The target was a cyanobacterial ComEA family DNA-binding protein, or possibly one domain of it: MSLDQPKSPFIKLRGQLNPLRQRLQSDPYCRLQSYQEVKLAAELGFCLDVNRATVDDWLRLPGLSIHQARSLVSLSHAGVAFHCLEDVAAALGMPPAALTPLLPVLDFRYYDPAEAAGLVPVRVNQATVDDLCQVPRIDPQTARAIIYDRNWRGPFQNAAEFQQRLHVPPDWMAHLIHYLRF

The starting design was a 70-residue minibinder: MSLRERFRRWRRRFKEFFGGDADLLSDEELLEAFLNILEYRSERYGREPYTEEDFDRFLRRLREYRRRRR

Predicted complex (target, then binder):
Amino acid sequence: MSLDQPKSPFIKLRGQLNPLRQRLQSDPYCRLQSYQEVKLAAELGFCLDVNRATVDDWLRLPGLSIHQARSLVSLSHAGVAFHCLEDVAAALGMPPAALTPLLPVLDFRYYDPAEAAGLVPVRVNQATVDDLCQVPRIDPQTARAIIYDRNWRGPFQNAAEFQQRLHVPPDWMAHLIHYLRF
Amino acid sequence: MSLRERFRRWRRRFKEFFGGDADLLSDEELLEAFLNILEYRSERYGREPYTEEDFDRFLRRLREYRRRRR
């Protein structure tokens, strides 16, 4: 967030905001020292994207240990999307009230599971056996069957055609739709 | 199958999946954090089914992340 807009000479910033802004801009490891500073940082436009935060990002907040920050980051990289403060509290084994003072700087931005994990969907019409085996639960035999059908009957136009041609059960199709592109 | 019974089975599968190569970050604590979130969501929403494939995906992504960090 940028706070570089000039202020009117008739408007003075509160005495705490300029020093805090300078610290936040100049030191990537600057820790907010109190919940009051958290509130002020939020007023300056500081926010933490909960679902993309690094360990260092979390450690800028008061009341979190390096162990807790590492756990939250590990969960995010493992595909857990935090939707609310209560998710974070559950992950840390804390009551939500203990985290409420941090809420002004927490941003619970939604990302779909593939985007959050950094996964690139598998393009079925160009995929190798190895590419298809990157999809959870697909084994090499299943991957070869998909490719044989593709070679025999031509590229798949969409998910419905894929499901019809390969007789994919509905529960399997619900799983695959998250990983495949046509 | 009850949630407790499913989580007990998932704890066993977690240990088998990572074997004896447990991370010092306490793999058991991380698993419990994941399960705590799922339990909260099950109680709060009642509508968020958690499947075996969700757990399998968690295991695979966590293993990949830890390999990148080594």
């Amino acid at each position: 967030m940028s706070l570089d807009q000039p202020k009117s000479p008739f408007i003075k910033l509160r005495g705490q905001l300029n020093p805090l802004r300078q610290r936040l801009q100049s030191d990537p490891y600057c820790r907010l020292q109190s919940y009051q500073e958290v509130k002020l940082a939020a007023e300056l436009g500081f926010c933490l994207d909960v679902n993309r935060a690094t360990v260092d990002d979390w450690l800028r907040l008061p009341g979190l240990s390096i162990h807790q920050a590492r756990s939250l980051v590990s969960l995010s990289h493992a595909g857990v999307a935090f939707h609310c403060l209560e998710d974070v509290a559950a992950a840390l084994g804390m009551p939500p009230a203990a985290l409420t003072p941090l809420l002004p700087v927490l941003d619970f931005r939604y990302y779909d599971p593939a985007e959050a994990a950094g996964l690139v969907p598998v393009r079925v019409n160009q995929a190798t056996v190895d590419d298809l085996c990157q999809v959870p639960r697909i084994d090499p035999q299943t991957a070869r069957a998909i490719i044989y059908d593709r070679n025999w009957r031509g590229p798949f136009q969409n998910a419905a055609e894929f499901q019809q041609r390969l007789h994919v059960p509905p529960d399997w199709m619900a799983h695959l739709i998250h990983y495949l592109r046509f | 199958m009850s949630l407790r019974e499913r989580f007990r089975r998932w704890r066993r599968r977690f240990k088998e999946f990572f074997g004896g190569d447990a991370d010092l970050l306490s793999d058991e604590e991380l698993l419990e954090a994941f399960l705590n979130i799922l339990e909260y969501r099950s109680e709060r929403y009642g509508r968020e089914p958690y499947t075996e494939e969700d757990f399998d995906r968690f295991l695979r992504r966590l293993r990949e992340y830890r390999r990148r960090r080594r």

The site comprised helical stretches of the target around H67–A78 and E86–A91 and the loop between them. The binder engaged it through helices 2 and 3, meeting nonpolar target residues such as L75, V80 and F82 alongside polar H67, S71 and D87. All structures and binding effects were model predictions, and experiments might show otherwise.

## Candidate 1

F17R changed a binder helix 1 residue without steady target contact, and A33L enlarged a helix 2 alanine resting against target A91. The candidate ranked far lower than the start and had no reliable pose. A branched leucine may fit poorly beside A91, or the new charge may have disturbed the binder's fold.

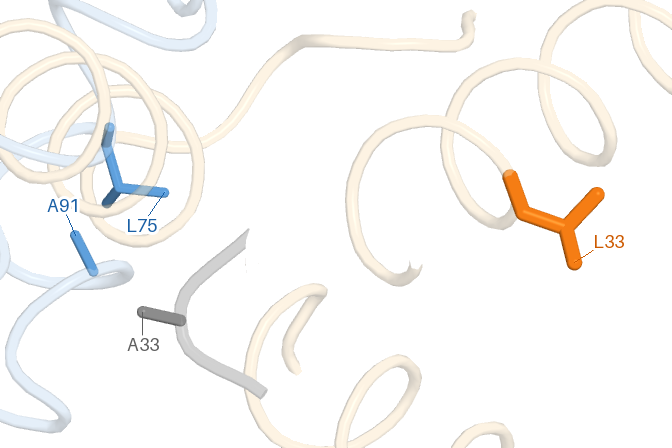
A33L overlaid on the earlier pose near target L75 and A91, with the old side chain gray, the new orange and target residues blue. Only one of the repeated predictions is pictured each time, with dashes for its possible hydrogen bonds; the discussion ignores those that don't recur across predictions.

## Candidate 2

The starting design received L30E, Y40F, E53Y and R61M. Binder L30 had touched target S71, S74 and L75, Y40 had met E86, and R61 had met A78; E53 had no steady partner. This was a far poorer predicted binder, with uncertain placement. A carboxylate beside nonpolar L75 was one plausible cause.

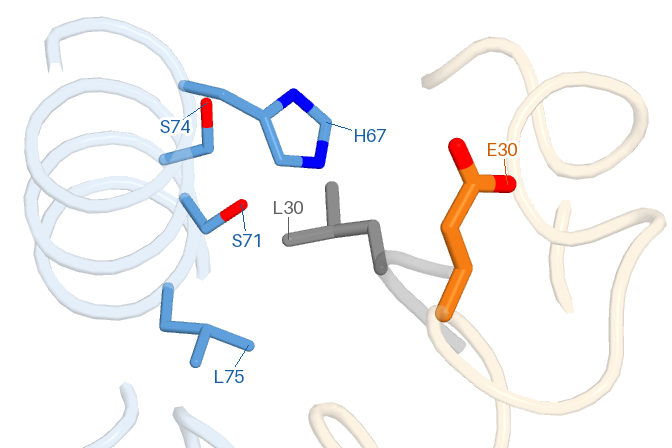
L30E overlaid on the earlier pose beside target H67, S71, S74 and L75.

## Candidate 3

N36P, paired with E53V, replaced an asparagine hydrogen-bonded to the backbone of target A90. The pair ranked far lower than the start, leaving the binding geometry unresolved. Proline cannot donate that bond and probably distorted helix 2.

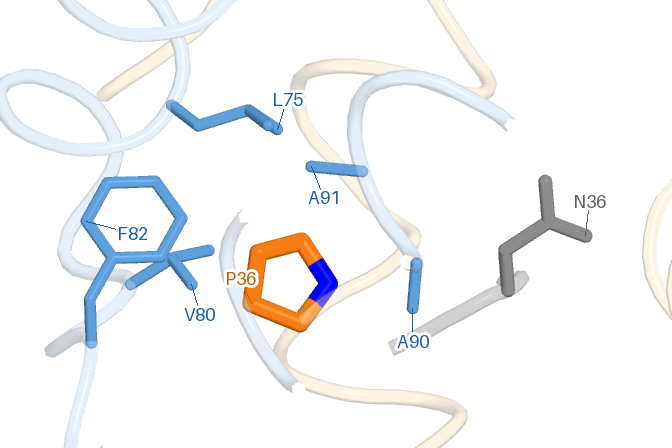
N36P overlaid on the earlier pose, with target residues including A90 and A91.

## Candidate 4

Y40L altered the residue lying against target E86, while R41I replaced an arginine that bonded to the target's A81 backbone and formed a salt bridge with D87. The result was a much poorer predicted binder without a dependable pose. Isoleucine can supply neither polar interaction, a likely cost, although losing the aromatic ring may also have mattered.

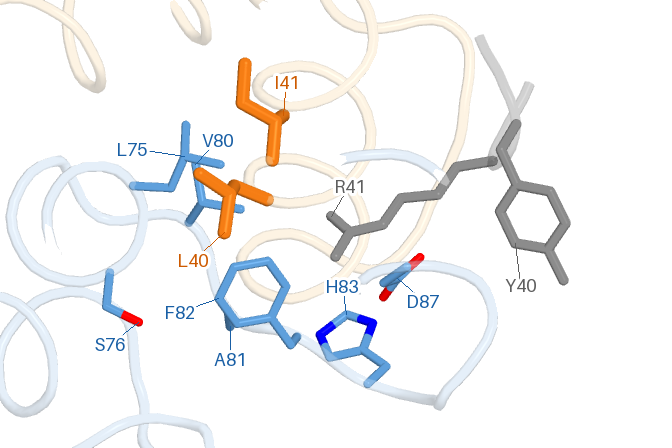
R41I and Y40L overlaid on the earlier pose near target A81, F82 and D87.

## Candidate 5

L30A, A33S, E53T and F58K came together. Binder L30 and A33 had adjoined target L75 and A91, respectively, and F58, in helix 3, had covered L75, A78 and V80. Ranking far lower than the start, the candidate could not be placed with confidence. Shortening L30 and charging position 58 probably removed hydrophobic cover from this patch.

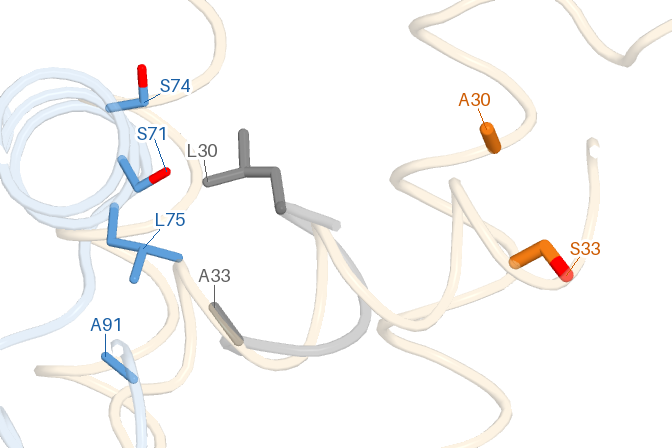
L30A and A33S overlaid on the earlier pose beside target S71, S74, L75 and A91.

## Candidate 6

N36D, F58P and L62V changed the binder's hydrogen-bond donor to target A90, its ring over V80, and a leucine grazing S74 and A78. They produced a far poorer predicted binder with no credible pose. Aspartate is ill suited to a backbone carbonyl, and proline may have broken helix 3.

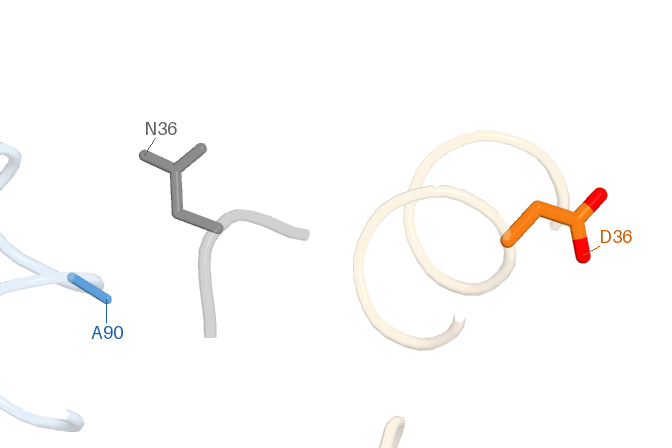
N36D overlaid on the earlier pose next to target A90.

## Candidate 7

E29Y replaced a glutamate hydrogen-bonded to target H67. It came with A33L, F58M and L62Y, at positions facing target A91, V80 and A78, respectively. The combination ranked far lower than the start, and its orientation was uncertain. Loss of the H67 bond or altered packing could have been responsible.

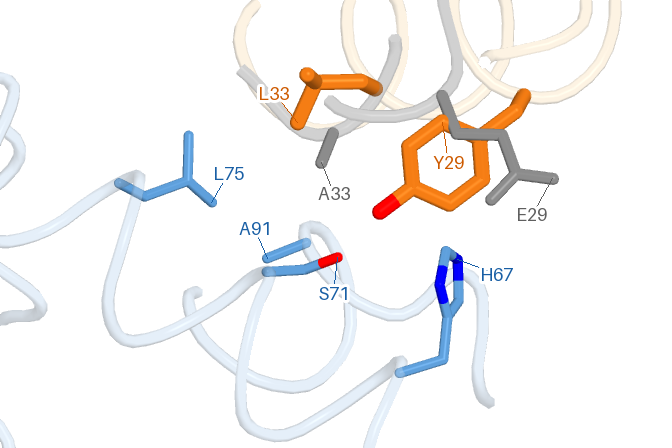
E29Y and A33L overlaid on the earlier pose near target H67, S71, L75 and A91.

## Candidate 8

A33L, opposite target A91, was combined with E53Q, outside the interface, and L62N, at its edge near target S74 and A78. This too was a far poorer predicted binder lacking a trustworthy pose. The recurrence of A33L cast suspicion on leucine there, although it was never tested alone.

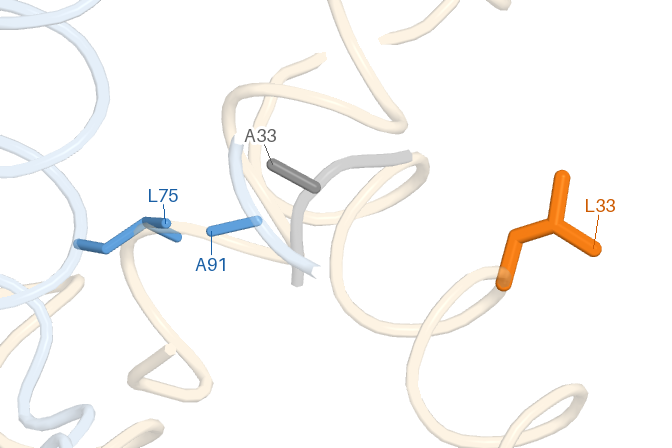
A33L overlaid on the earlier pose beside target L75 and A91.

## Candidate 9

I37Q replaced an isoleucine seated against target F82, D87 and A91, and R61N shortened a side chain touching A78. The candidate ranked far lower, so the start remained the running best. Q37 met target V80 and A91 but not F82 or D87, and binder N36 lost its bond to A90. New contacts, including a hydrogen bond from N61 to the target's A78 backbone, apparently could not offset putting a polar amide in a largely hydrophobic seat.

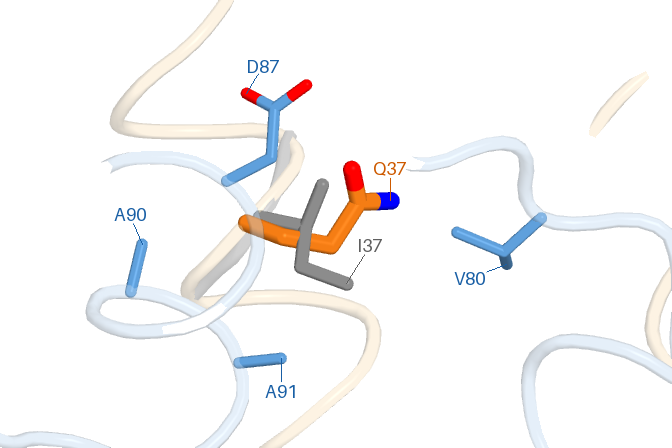
I37Q near target V80, D87, A90 and A91, with the old binder overlaid on the new pose.

## Candidate 10

M1P and T51S changed binder loop residues that had no persistent contact with the target. The candidate ranked higher and became the running best. Neither new residue engaged the target steadily, so the contacts did not explain the gain.

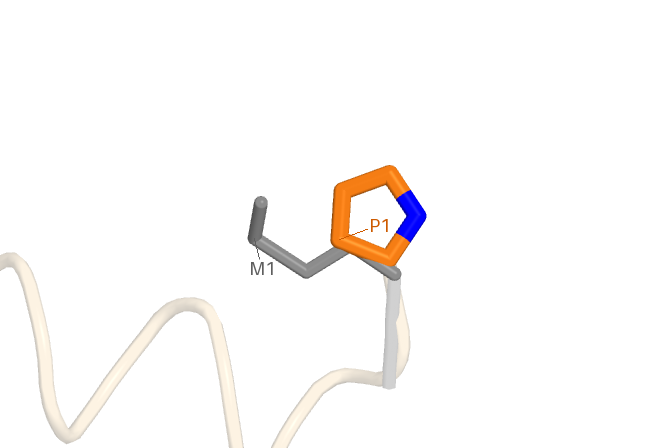
M1P, with the old binder overlaid on the new pose and no target residue near enough to draw.

## Candidate 11

D27E, E28A, L30I and Y40W were added in helix 2. Positions 27 and 28 had no steady partners; L30 lay against target S71, S74 and L75, and Y40 now met E86 and A90. This was a better predicted binder, and all four changes were carried forward. W40 kept the tyrosine's contacts and added a hydrogen bond to target D87, whereas I30 retained only S74. The indole, offering both a broad face and an NH donor, was the likeliest contributor, though it was not isolated.

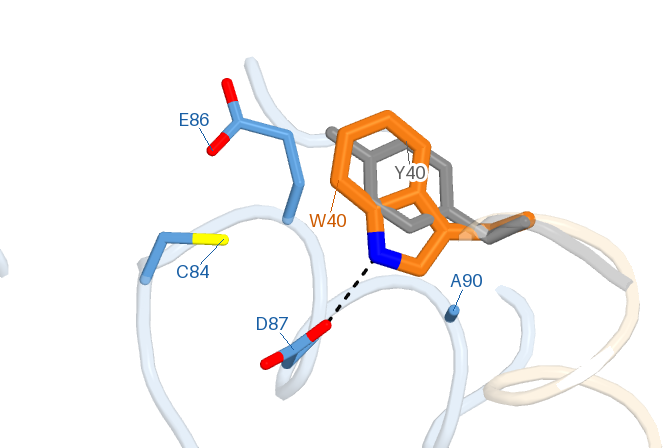
Y40W beside target C84, E86, D87 and A90.

## Candidate 12

F34W enlarged a binder ring touching target L75 and V80, and L62S replaced the leucine skimming S74 and A78. The pair ranked far lower than the running best. W34 kept the same partners and S62 only brushed A78, which hardly explained so large a drop. Crowding by tryptophan or weaker packing within the binder was possible.

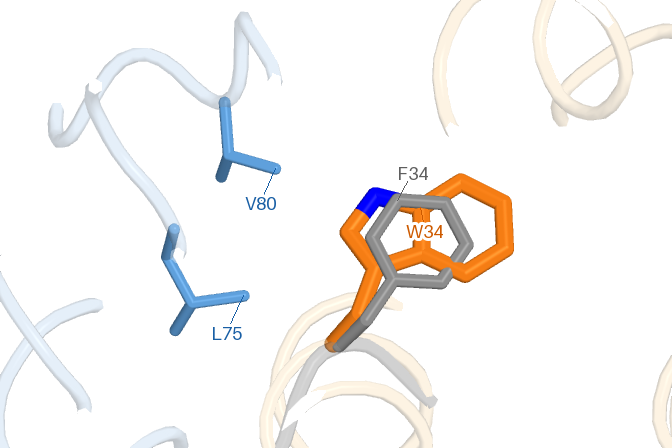
F34W against target L75 and V80, with the old binder overlaid on the new pose.

## Candidate 13

A33Q lengthened the residue facing target A91, while E52D changed a helix 3 position outside the interface. A better predicted binder resulted and became the running best. Q33 still touched A91 and hydrogen-bonded to target S71; binder I30 gained contact with S71 and L75, while N36 eased away from A90. Position 33 thus had room for a longer side chain, perhaps provided that its tip could pair with the serine.

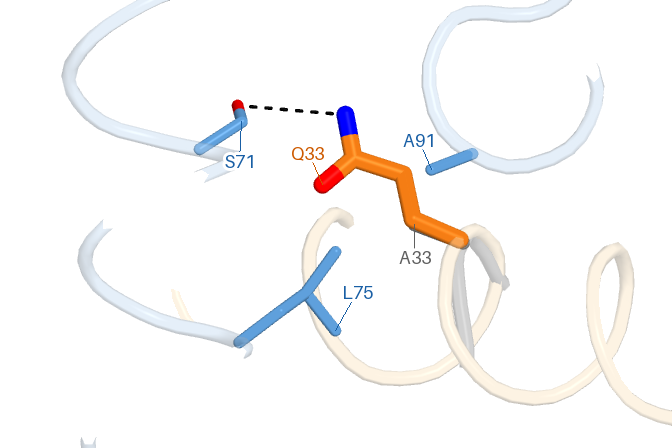
A33Q among target S71, L75 and A91, with the old binder overlaid on the new pose.

## Candidate 14

The changes were I37V, E53N, F58W and Y65H. Binder I37 had contacted target F82, D87 and A91, F58 had covered A78 and V80, and Y65 had lain along S74 and H77. The candidate ranked far lower and was dropped. V37 no longer reached F82 or D87, W58 lost V80, and H65 lost S74 while hydrogen-bonding to H77. Reduced nonpolar contact with the target loop probably outweighed that bond.

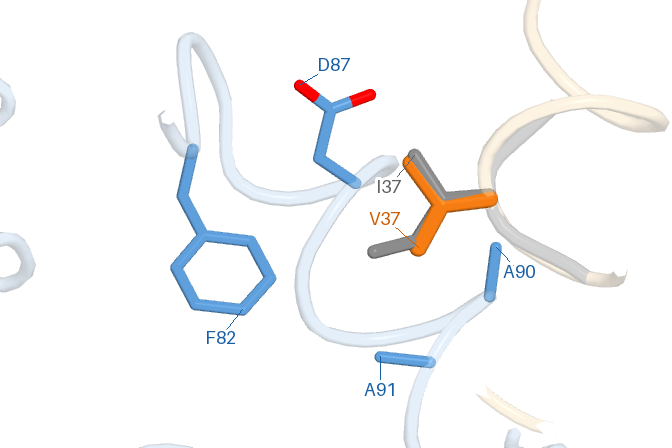
I37V near target F82, D87, A90 and A91, with the old binder overlaid on the new pose.

## Candidate 15

K15R, S42A and R66M changed one residue in each binder helix, none in steady contact with the target. This candidate ranked higher and took over as the running best. M66 lightly touched target S74, and binder L62 settled against A78. Closer packing along helix 3, or alanine's preference for helices, may have helped.

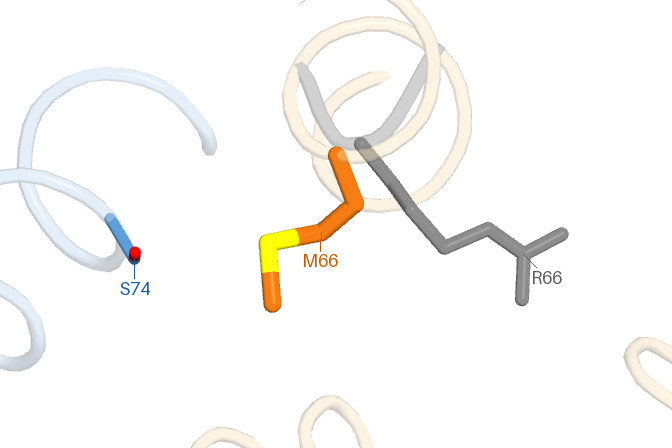
R66M near target S74, with the old binder overlaid on the new pose.

## Candidate 16

N36W replaced an asparagine that now only grazed target A90 and A91, and W40Y removed the indole that touched E86 and A90 and bonded to D87. The result was a poorer predicted binder than the running best. W36 spread over target A90, A91 and G93, but Y40 kept only E86. The added surface apparently failed to make up for the lost interactions, consistent with candidate 11.

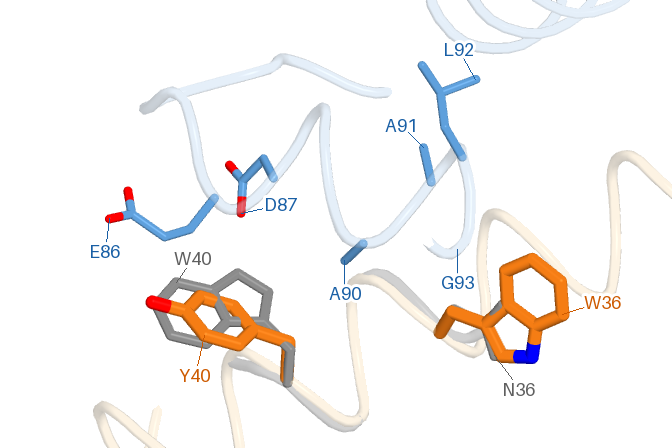
W40Y and N36W near target E86, D87, A90, A91 and G93, with the old binder overlaid on the new pose.

## Final design and target preferences

Candidate 15 was the overall best and ranked far higher than the start, with a confidently predicted interface. It carried M1P, K15R, D27E, E28A, L30I, A33Q, Y40W, S42A, T51S, E52D and R66M.

Its sequence was: PSLRERFRRWRRRFREFFGGDADLLSEAEILEQFLNILEWRAERYGREPYSDEDFDRFLRRLREYMRRRR

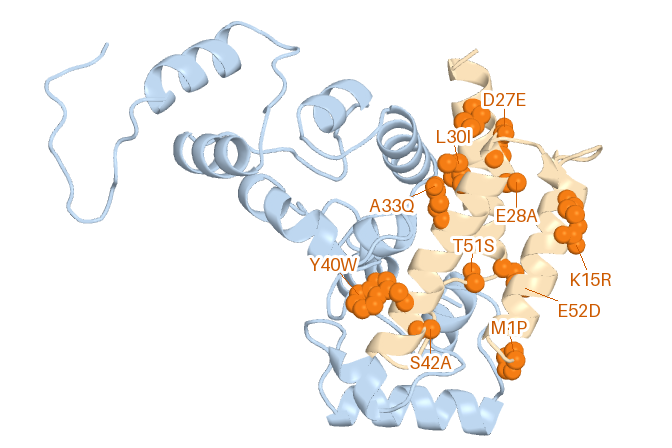
The final complex, with the target pale blue, the binder pale orange and side chains differing from the start as orange spheres.

The predictions favored a hydrophobic center on the binder: isoleucine or leucine at 30 against target L75, F34 and F58 over V80, and I37 reaching F82. Around it they favored matched polar groups, with binder E29 bonding to target H67, Q33 to S71, W40 to D87, and R41 to both D87 and the A81 backbone. Binder R61, L62 and Y65 completed the surface against target S74, H77 and A78.

Because changes always came in groups, individual penalties remained inferences. The predictions disfavored candidates with proline in the contacting helices, charge at 30 or 58, leucine at 33, a shorter or polar residue at 37, or replacement of R41 or L62. Extra bulk was no general remedy, since tryptophan at 34, 36 or 58 appeared only in lower-ranked candidates. The preferred design kept close nonpolar packing at the center while adding hydrogen bonds to target S71 and D87.